# Reading a nanobody interface, swap by swap

The target was a bacterial YCII-related domain-containing protein.

Target sequence: MSDNYTWSYEDAQGAPMGELGMATVAFPTQADAEAWLSEEWGTLADAGVQAVTLRRGEEVVYGPMSLSPAD

Starting nanobody, numbered sequentially along the chain like the target: EVQLVESGGGLVKPGGSLRLSCAASGFISSIAIQFWFRQAPGKEREFVSAIDANGNAIYADSVKGRFTISRDNAKNSLYLQMNSLRAEDTAVYYCVTADQYGSRRYTYWGQGTLVTVSS

A model of the two together, with the target as the first chain:
């Protein structure tokens, strides 16, 4: 199986968040995942997501990237 | 209302450099995360780089090591330094700003600036 890209979400304490009631989305490319984030960041933030980490399979590609203003 | 205006695009030969700027007009309450995207003719829009409010920057693999994202909070400006340009970097480049105003969240896109890399 090819590894897919996914976002993992963190709350204000930096702890992993579970399912958010949104469809879990796996992306075939990093670019697809990043384009999605540019459209959905507000929905994620409304659900309490404070930071996101990009993964390819189990491997961290980068993150956490804060969705919140400084401080 | 907020308007993002990109500038700094133009025609450059391969191996050259350009610096893109993105300035906001109007009131921006609290910038969260900012992006650069690009779109080449006949292709889908493609992520280039992002920077979060803490200054952490990320880059697409195709530009890593050649492009540098930065911002100047005092001027409310976002920049993309592009070095070692290649023909495949030809695209319209868009800045995107995620702004949070109280409990409301807004995403602003600029109009784009054209970068052409050609011999």
């Amino acid at each position: 199986m090819s590894d897919n890209y996914t976002w993992s979400y963190e709350d204000a304490q930096g702890a992993p968040m579970g399912e958010l009631g949104m469809a879990t989305v796996a992306f075939p490319t990093q670019a697809d995942a990043e384009a999605w984030l540019s459209e959905e960041w507000g929905t994620l933030a409304d659900a309490g997501v404070q930071a996101v980490t990009l993964r390819r399979g189990e491997e961290v590609v980068y993150g956490p990237m804060s969705l919140s203003p400084a401080d | 209302e907020v308007q993002l205006v990109e500038s700094g695009g133009g025609l450059v030969k391969p191996g050259g450099s350009l610096r893109l700027s993105c300035a906001a007009s109007g009131f921006i309450s609290s910038i969260a995360i900012q992006f650069w995207f690009r779109q080449a003719p006949g292709k889908e829009r493609e992520f280039v780089s992002a920077i979060d409010a803490n200054g952490n920057a990320i880059y697409a693999d195709s530009v890593k090591g050649r492009f540098t994202i930065s911002r100047d909070n005092a001027k409310n400006s976002l920049y993309l330094q592009m070095n070692s340009l290649r023909a495949e970097d030809t695209a319209v480049y868009y800045c995107v700003t995620a702004d949070q105003y109280g409990s409301r969240r807004y995403t602003y896109w600029g109009q784009g600036t054209l970068v052409t890399v050609s011999s």

All structures and effects on binding here are a prediction model's best guesses, not measurements.

## CDR3, CDR2 and their target partners

The first variant put proline in place of the binder's Phe35, glutamate in place of Asp99 and methionine in place of Arg105. It was predicted to bind far less strongly than the starting design. Phe35, in CDR1, had rested against target Ser38. In CDR3, Asp99 had grazed target Trp41, while Arg105 had lain along that residue's helix and formed a salt bridge with target Asp46. The variant could not be placed reliably, and no single swap could be blamed.

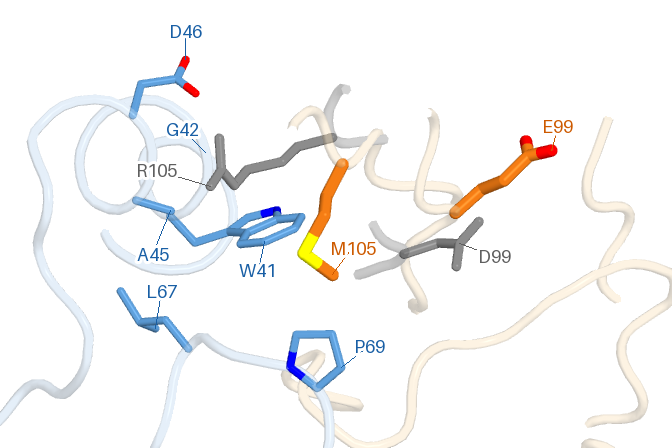
Methionine in place of Arg105 and glutamate in place of Asp99, overlaid on the earlier pose near target Trp41 and Asp46, with old side chains gray, new ones orange and target residues blue. These views use one predicted model apiece and draw its polar contacts as dashes; the description keeps to bonds found in a majority of the models.

When tryptophan went in place of Ile58 in CDR2, predicted affinity rose sharply. Isoleucine had touched target Tyr62 and Met65. The larger ring kept both, reached Gly63 and Pro64 between them, and hydrogen-bonded to the Gly63 backbone. That wider coverage probably explained the gain, although neighbouring contacts also shifted. This became the running best.

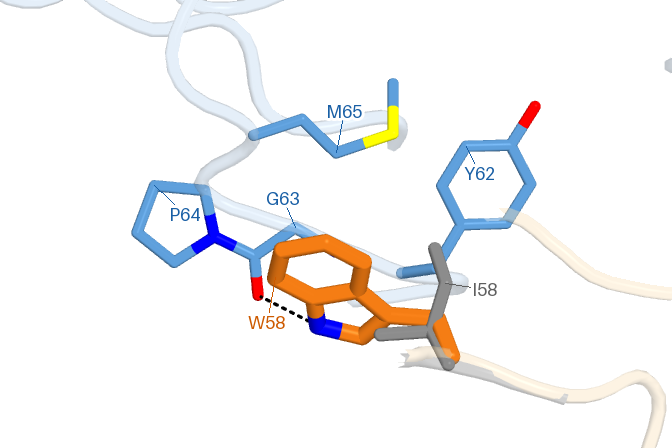
Tryptophan in place of Ile58, beside target Tyr62 through Met65.

The variant with alanine in place of Asp99 and lysine in place of Arg105 gained predicted affinity. Lysine kept arginine's contacts with target Trp41, Gly42 and Ala45, along with the salt bridge to Asp46, and alanine only brushed Trp41, as aspartate had. The contacts did not explain the gain. Both swaps were carried forward.

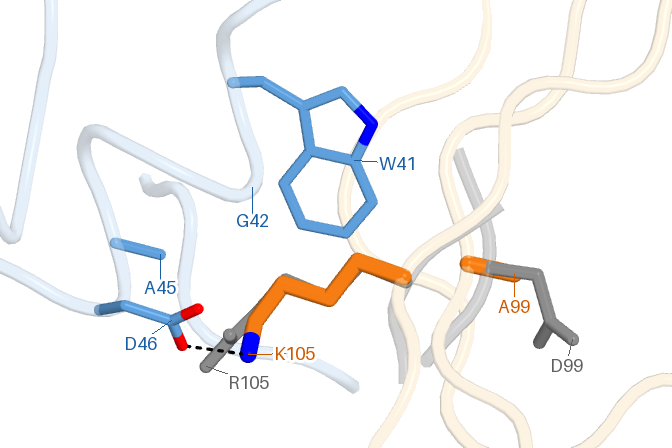
Lysine in place of Arg105 and alanine in place of Asp99, near target Trp41 and Asp46.

With valine in place of Ala98 in CDR3, modelled binding fell steeply. Alanine's methyl group had sat against target Trp41, and the variant had no dependable binding position. Valine branches right beside the backbone, a shape that may have fitted poorly here.

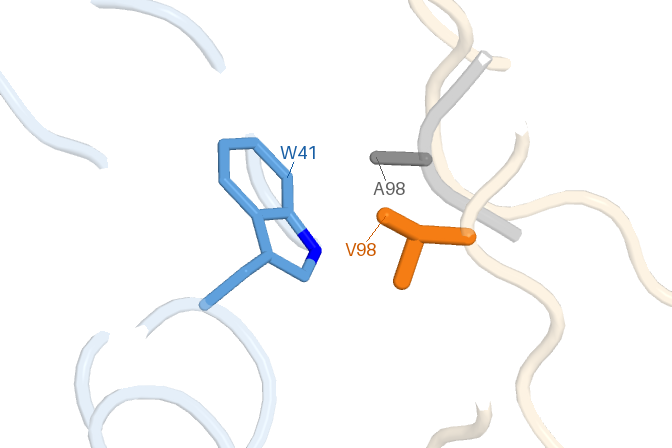
Valine in place of Ala98, beside target Trp41.

The variant with threonine in place of Trp58 seemed, in the prediction, to bind less strongly than the running best. Threonine reached only target Tyr62, giving up Gly63, Pro64, Met65 and the backbone hydrogen bond. New contacts from the binder's Phe35, Phe37 and Phe47 to a target helix apparently did not compensate.

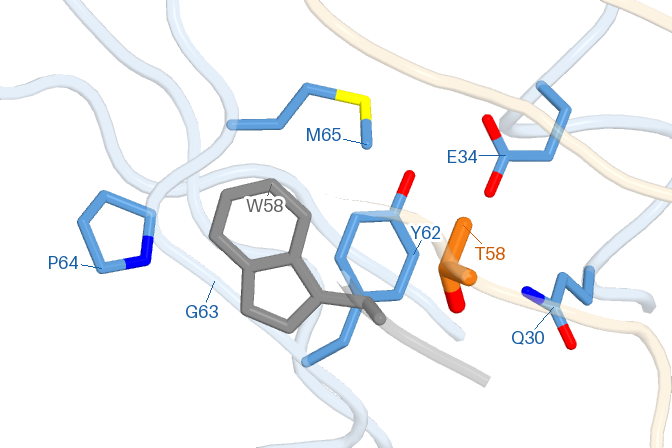
Threonine in place of Trp58, with target Gln30, Glu34 and Tyr62 through Met65.

## Along the target's C-terminal loop

When the binder took serine in place of Asp52, leucine in place of Asn54 and isoleucine in place of Gln100, computed affinity dropped a long way. In CDR2, Ser52 lacked aspartate's hydrogen bond to the backbone of target Ser66, and Leu54 lost a faint contact with the same residue. Ile100, in CDR3, settled against target Pro69, but binder Ile31 lost its backbone hydrogen bond to target Ala70. A looser hold on this loop was a plausible cause.

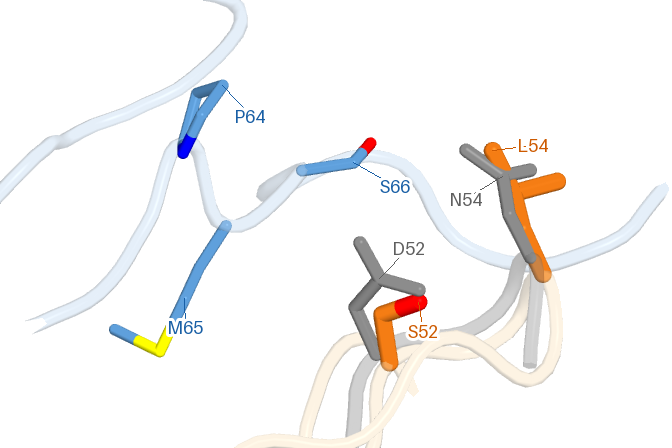
Serine in place of Asp52 and leucine in place of Asn54, near target Pro64, Met65 and Ser66.

The variant with arginine in place of Ser30 and threonine in place of Ser103 kept about the same predicted affinity. Arg30, in CDR1, still lay against target Pro69 and added a salt bridge to Asp71, while binder position 103 made no lasting contact either way. Salt bridges must compete with water, which may be why this one brought no clear benefit. Neither swap was kept.

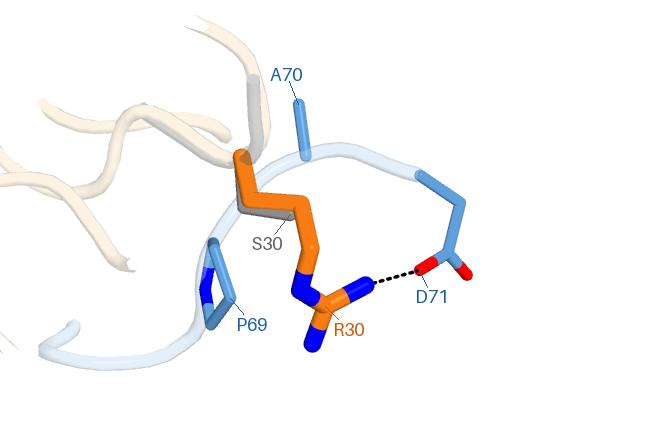
Arginine in place of Ser30, beside target Pro69, Ala70 and Asp71.

With aspartate in place of Ile33, methionine in place of Trp58 and phenylalanine in place of Tyr106, predicted binding fell heavily. Ile33, in CDR1, had touched target Met65 and Ser66, Trp58 had covered the adjoining stretch, and Tyr106 had skimmed target Trp41. No trustworthy arrangement of the complex emerged. A charge beside the target's greasy Met65 and the loss of the tryptophan ring were both possible causes.

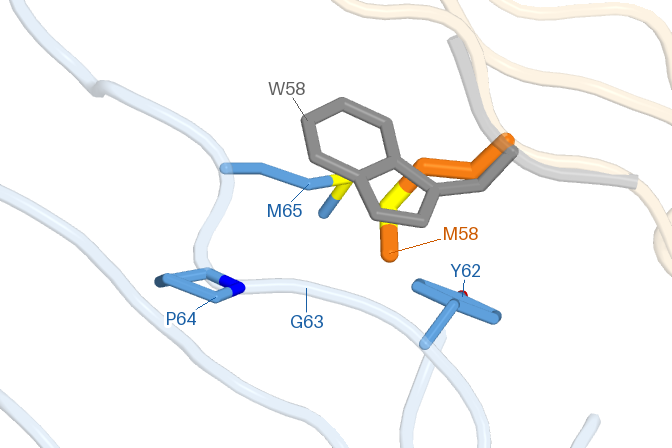
Methionine in place of Trp58, overlaid on the earlier pose beside target Tyr62 through Met65.

## The target's Trp41 helix and the loop beside it

The variant with tyrosine in place of Lys105 was predicted to bind far less strongly than the running best. Tyrosine touched target Trp41, Gly42 and Asp46, but lost Ala45 and could not form the salt bridge. A rigid ring may have suited this helix surface less well than a flexible chain.

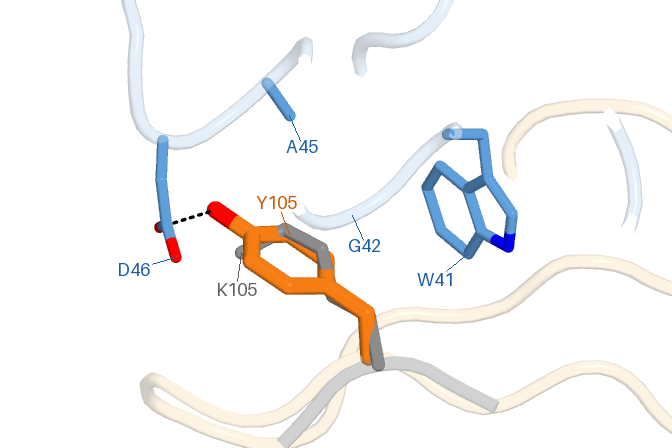
Tyrosine in place of Lys105, near target Trp41, Gly42, Ala45 and Asp46.

When isoleucine went back in place of Trp58, computed affinity fell. The position's contacts shrank to target Tyr62 and Met65, and the hydrogen bond to Gly63 disappeared. Binder Gln100 gained a contact with target Pro69, but tryptophan's reach appeared to be worth more in this setting.

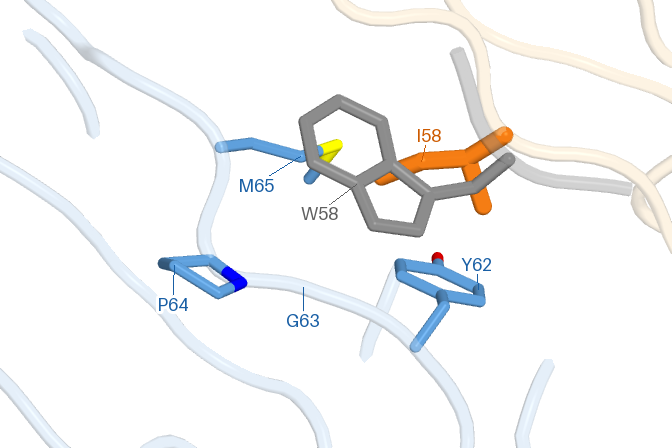
Isoleucine in place of Trp58, beside target Tyr62 through Met65.

The variant with valine in place of Ser30, asparagine in place of Ala32 and leucine in place of Thr107 lost predicted affinity. In CDR1, Val30 stayed against target Pro69, while Asn32 traded packing against target Leu67 for a hydrogen bond to its backbone. In CDR3, Leu107 still touched target Ser38 but lost threonine's hydrogen bonds to the Ser38 backbone and Trp41. The missing hydroxyl was a reasonable suspect, though that swap was not tested alone.

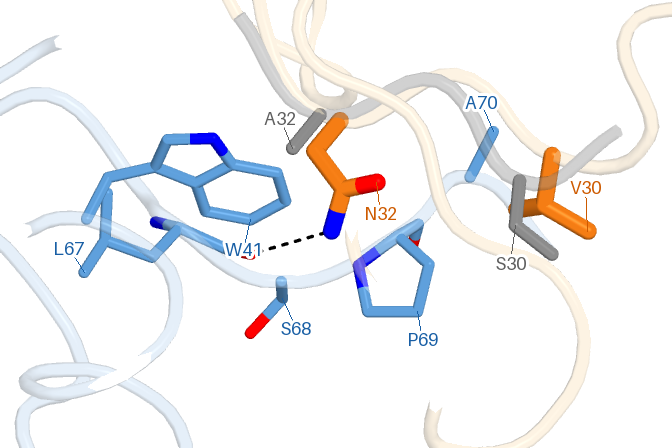
Asparagine in place of Ala32 and valine in place of Ser30, near target Trp41, Leu67 and Pro69.

With aspartate in place of Ala98, modelled binding stayed level. Aspartate met target Trp41 as alanine had, and the backbone of binder Tyr106 gained a hydrogen bond to that residue. Since a larger, charged side chain was tolerated, valine's trouble was probably more about shape than size. The running best kept alanine.

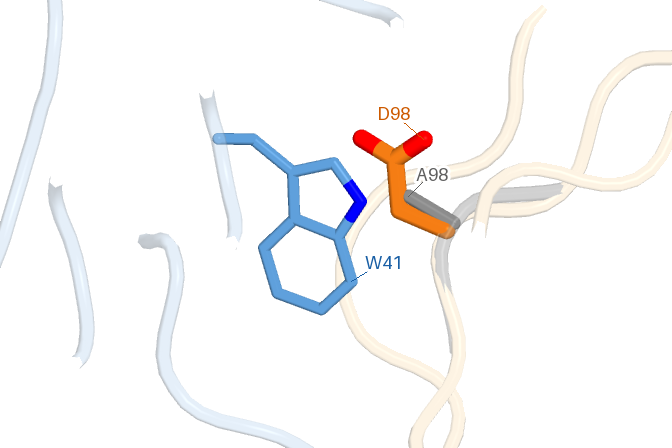
Aspartate in place of Ala98, beside target Trp41.

The variant with histidine in place of Ile33 and glutamate in place of Lys105 was expected to bind about as strongly as the running best. Glu105 still lay against target Trp41 and Gly42, but its negative charge now sat near that of Asp46. His33 kept target Met65 and exchanged Ser66 for Trp41. Either histidine offset a penalty or the salt bridge mattered less than it appeared to. The pair was not carried forward.

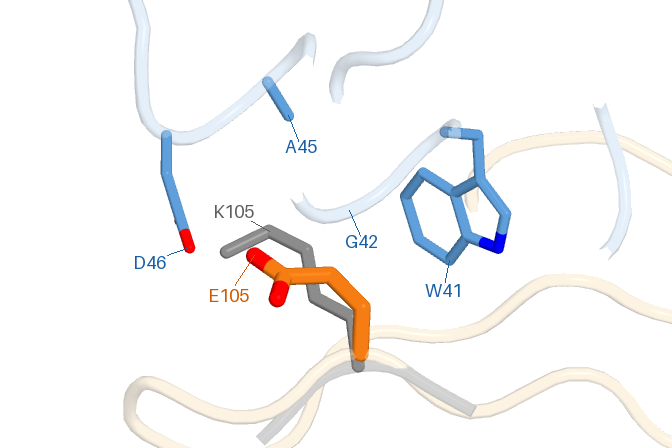
Glutamate in place of Lys105, near target Trp41, Gly42, Ala45 and Asp46.

When the binder received leucine in place of Ile31, valine in place of Ala98 and arginine in place of Lys105, predicted affinity plunged. Ile31 had shared a backbone hydrogen bond with target Ala70, and the other two had touched target Trp41. The new complex was too uncertain to read. Valine was the likeliest cause, having produced a similar drop alone.

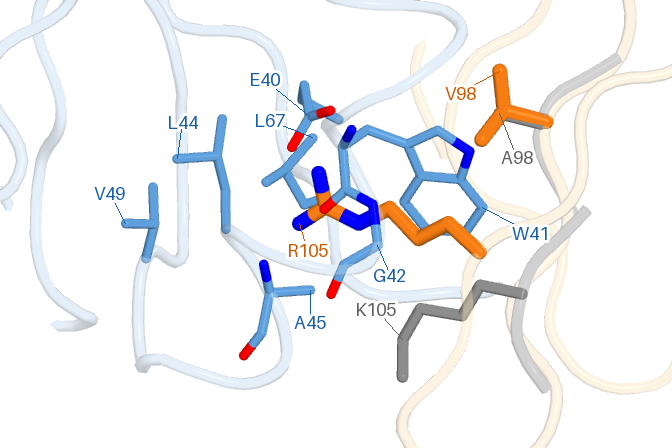
Arginine in place of Lys105 and valine in place of Ala98, overlaid on the earlier pose near target Trp41, Gly42 and Ala45.

The variant with serine in place of Thr107 held its computed affinity. Serine preserved the contact with target Ser38 and the hydrogen bonds to its backbone and to Trp41, suggesting that the hydroxyl mattered more than threonine's methyl group. Threonine stayed in the running best.

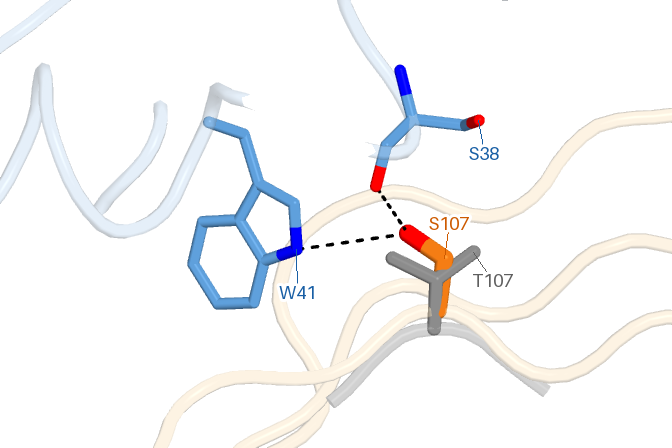
Serine in place of Thr107, beside target Ser38 and Trp41.

## Around target Tyr62 and the interface edges

With arginine in place of Ser30, alanine in place of Trp58 and valine in place of Ala99, predicted binding rose. Arg30 kept target Pro69 and added a hydrogen bond to the Ala70 backbone and a salt bridge to Asp71. Ala58 retained only target Tyr62, and Val99 merely grazed target Trp41, as alanine had. Meanwhile, binder Phe35 left target Met65 for Leu37 and Ser38, and binder Phe37 reached target Ala35.

These gains may have outweighed the lost ring. Yet Arg30 had brought no clear benefit in its earlier pairing, and similar helix contacts had not rescued Thr58, so no single swap earned the credit. All three entered the running best.

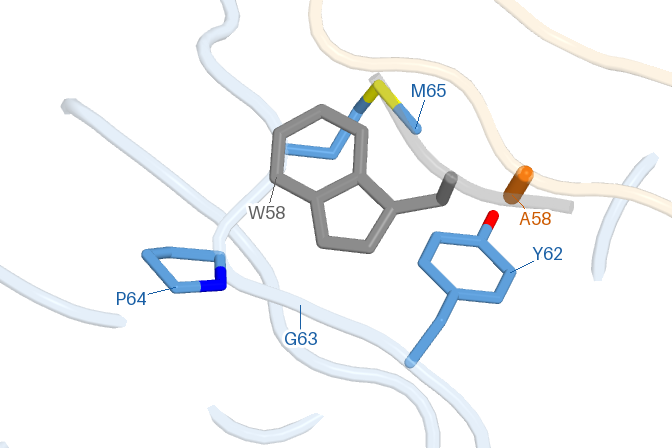
Alanine in place of Trp58, beside target Tyr62 through Met65.

The variant with phenylalanine in place of Tyr106 seemed, as modelled, to bind about as strongly as the new running best. Either ring made only glancing contact with target Trp41, so this CDR3 hydroxyl probably contributed little. Tyrosine was retained.

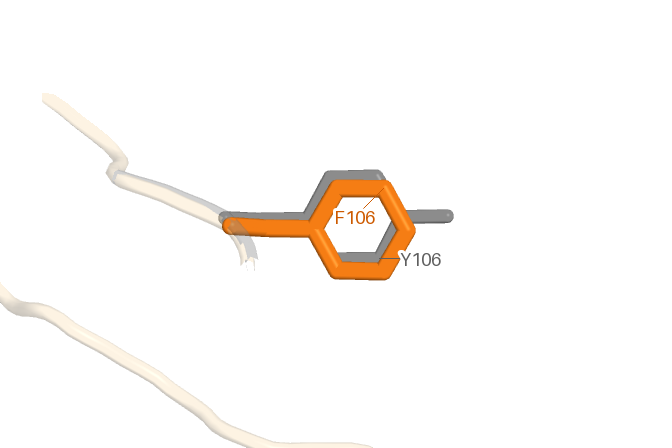
Phenylalanine in place of Tyr106, with no target residue close enough to draw.

When leucine went in place of Ala50 and valine in place of Ala98, computed affinity fell sharply. In CDR2, Ala50 had scarcely reached target Met65, whereas leucine pressed against both it and Tyr62. Val98 still touched target Trp41. However, CDR1 lost the Ile31 hydrogen bond to target Ala70, the Ala32 contact with target Trp41 and the Ile33 contact with target Met65. The swaps may have pushed CDR1 out of position, with valine again under suspicion.

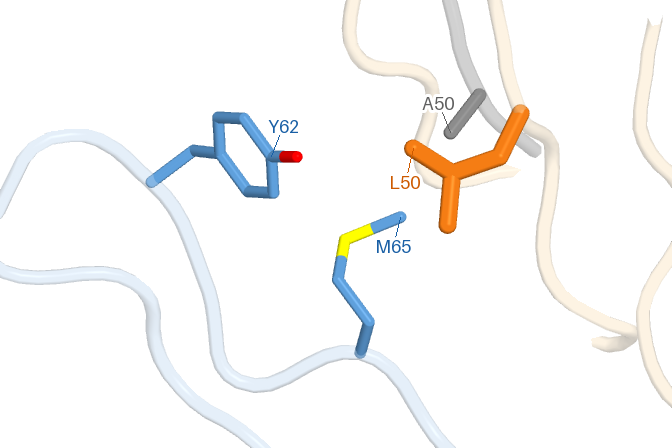
Leucine in place of Ala50, beside target Tyr62 and Met65.

The variant with asparagine in place of Ala50 kept roughly the same predicted affinity. Where alanine had brushed target Met65, the amide formed hydrogen bonds with target Glu34 and Tyr62. These may only have repaid the cost of stripping water from the polar groups. The swap was not kept.

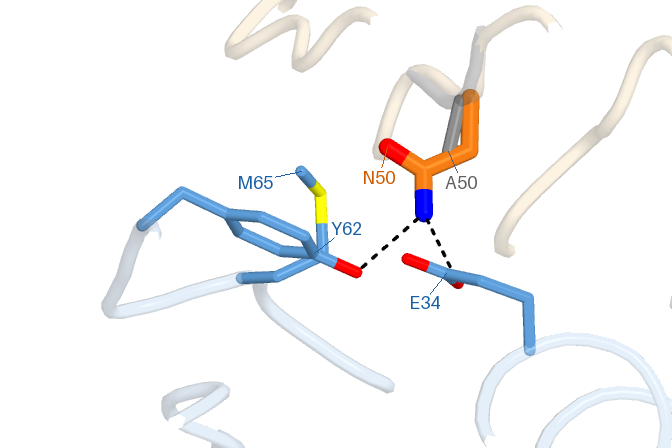
Asparagine in place of Ala50, near target Glu34, Tyr62 and Met65.

## The whole interface

The best design overall came from the variant that combined Arg30, Ala58 and Val99, and it was predicted to bind far more strongly than the start. Relative to that start, it had arginine in place of Ser30, alanine in place of Ile58, valine in place of Asp99 and lysine in place of Arg105. Its interface was modelled with confidence.

Final sequence: EVQLVESGGGLVKPGGSLRLSCAASGFISRIAIQFWFRQAPGKEREFVSAIDANGNAAYADSVKGRFTISRDNAKNSLYLQMNSLRAEDTAVYYCVTAVQYGSRKYTYWGQGTLVTVSS

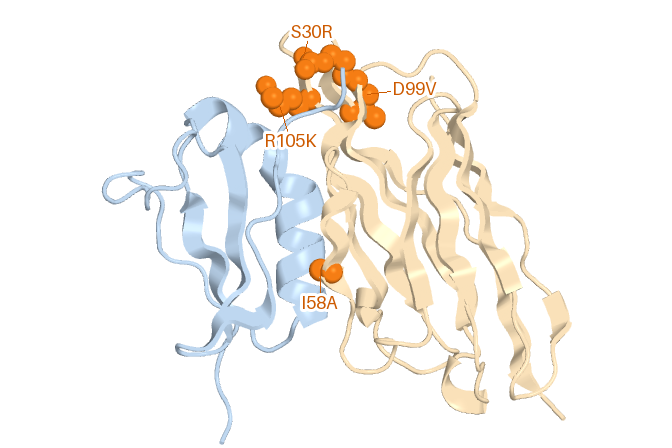
The final complex, with the target pale blue, the binder pale orange and side chains that differ from the start as orange spheres.

The predictions favored a binder that held both the target's helices and its C-terminal loop. Around target Trp41, that meant a small Ala32, alanine or aspartate at binder position 98, a hydroxyl at 107 and a flexible chain at 105, where lysine could pair with target Asp46. The binder's aromatic Phe35, Phe37 and Phe47 covered the helical surface from target Gln30 to Ser38.

Along the loop, the favored design kept hydrogen bonds from binder Asp52 and the Ile31 backbone to the target backbone at Ser66 and Ala70. Binder Ile33 lay against target Met65, and Arg30 reached target Asp71. Position 58 depended on its company: tryptophan beat isoleucine and threonine in direct comparisons, yet alanine served alongside Arg30 and Val99.

The clearest things to avoid, according to the predictions, were valine at 98 and tyrosine at 105. Combinations that removed the hydrogen bonds at 52 or 107, or brought proline to 35 or aspartate to 33, also fared poorly. Extra contacts alone did not guarantee stronger predicted binding.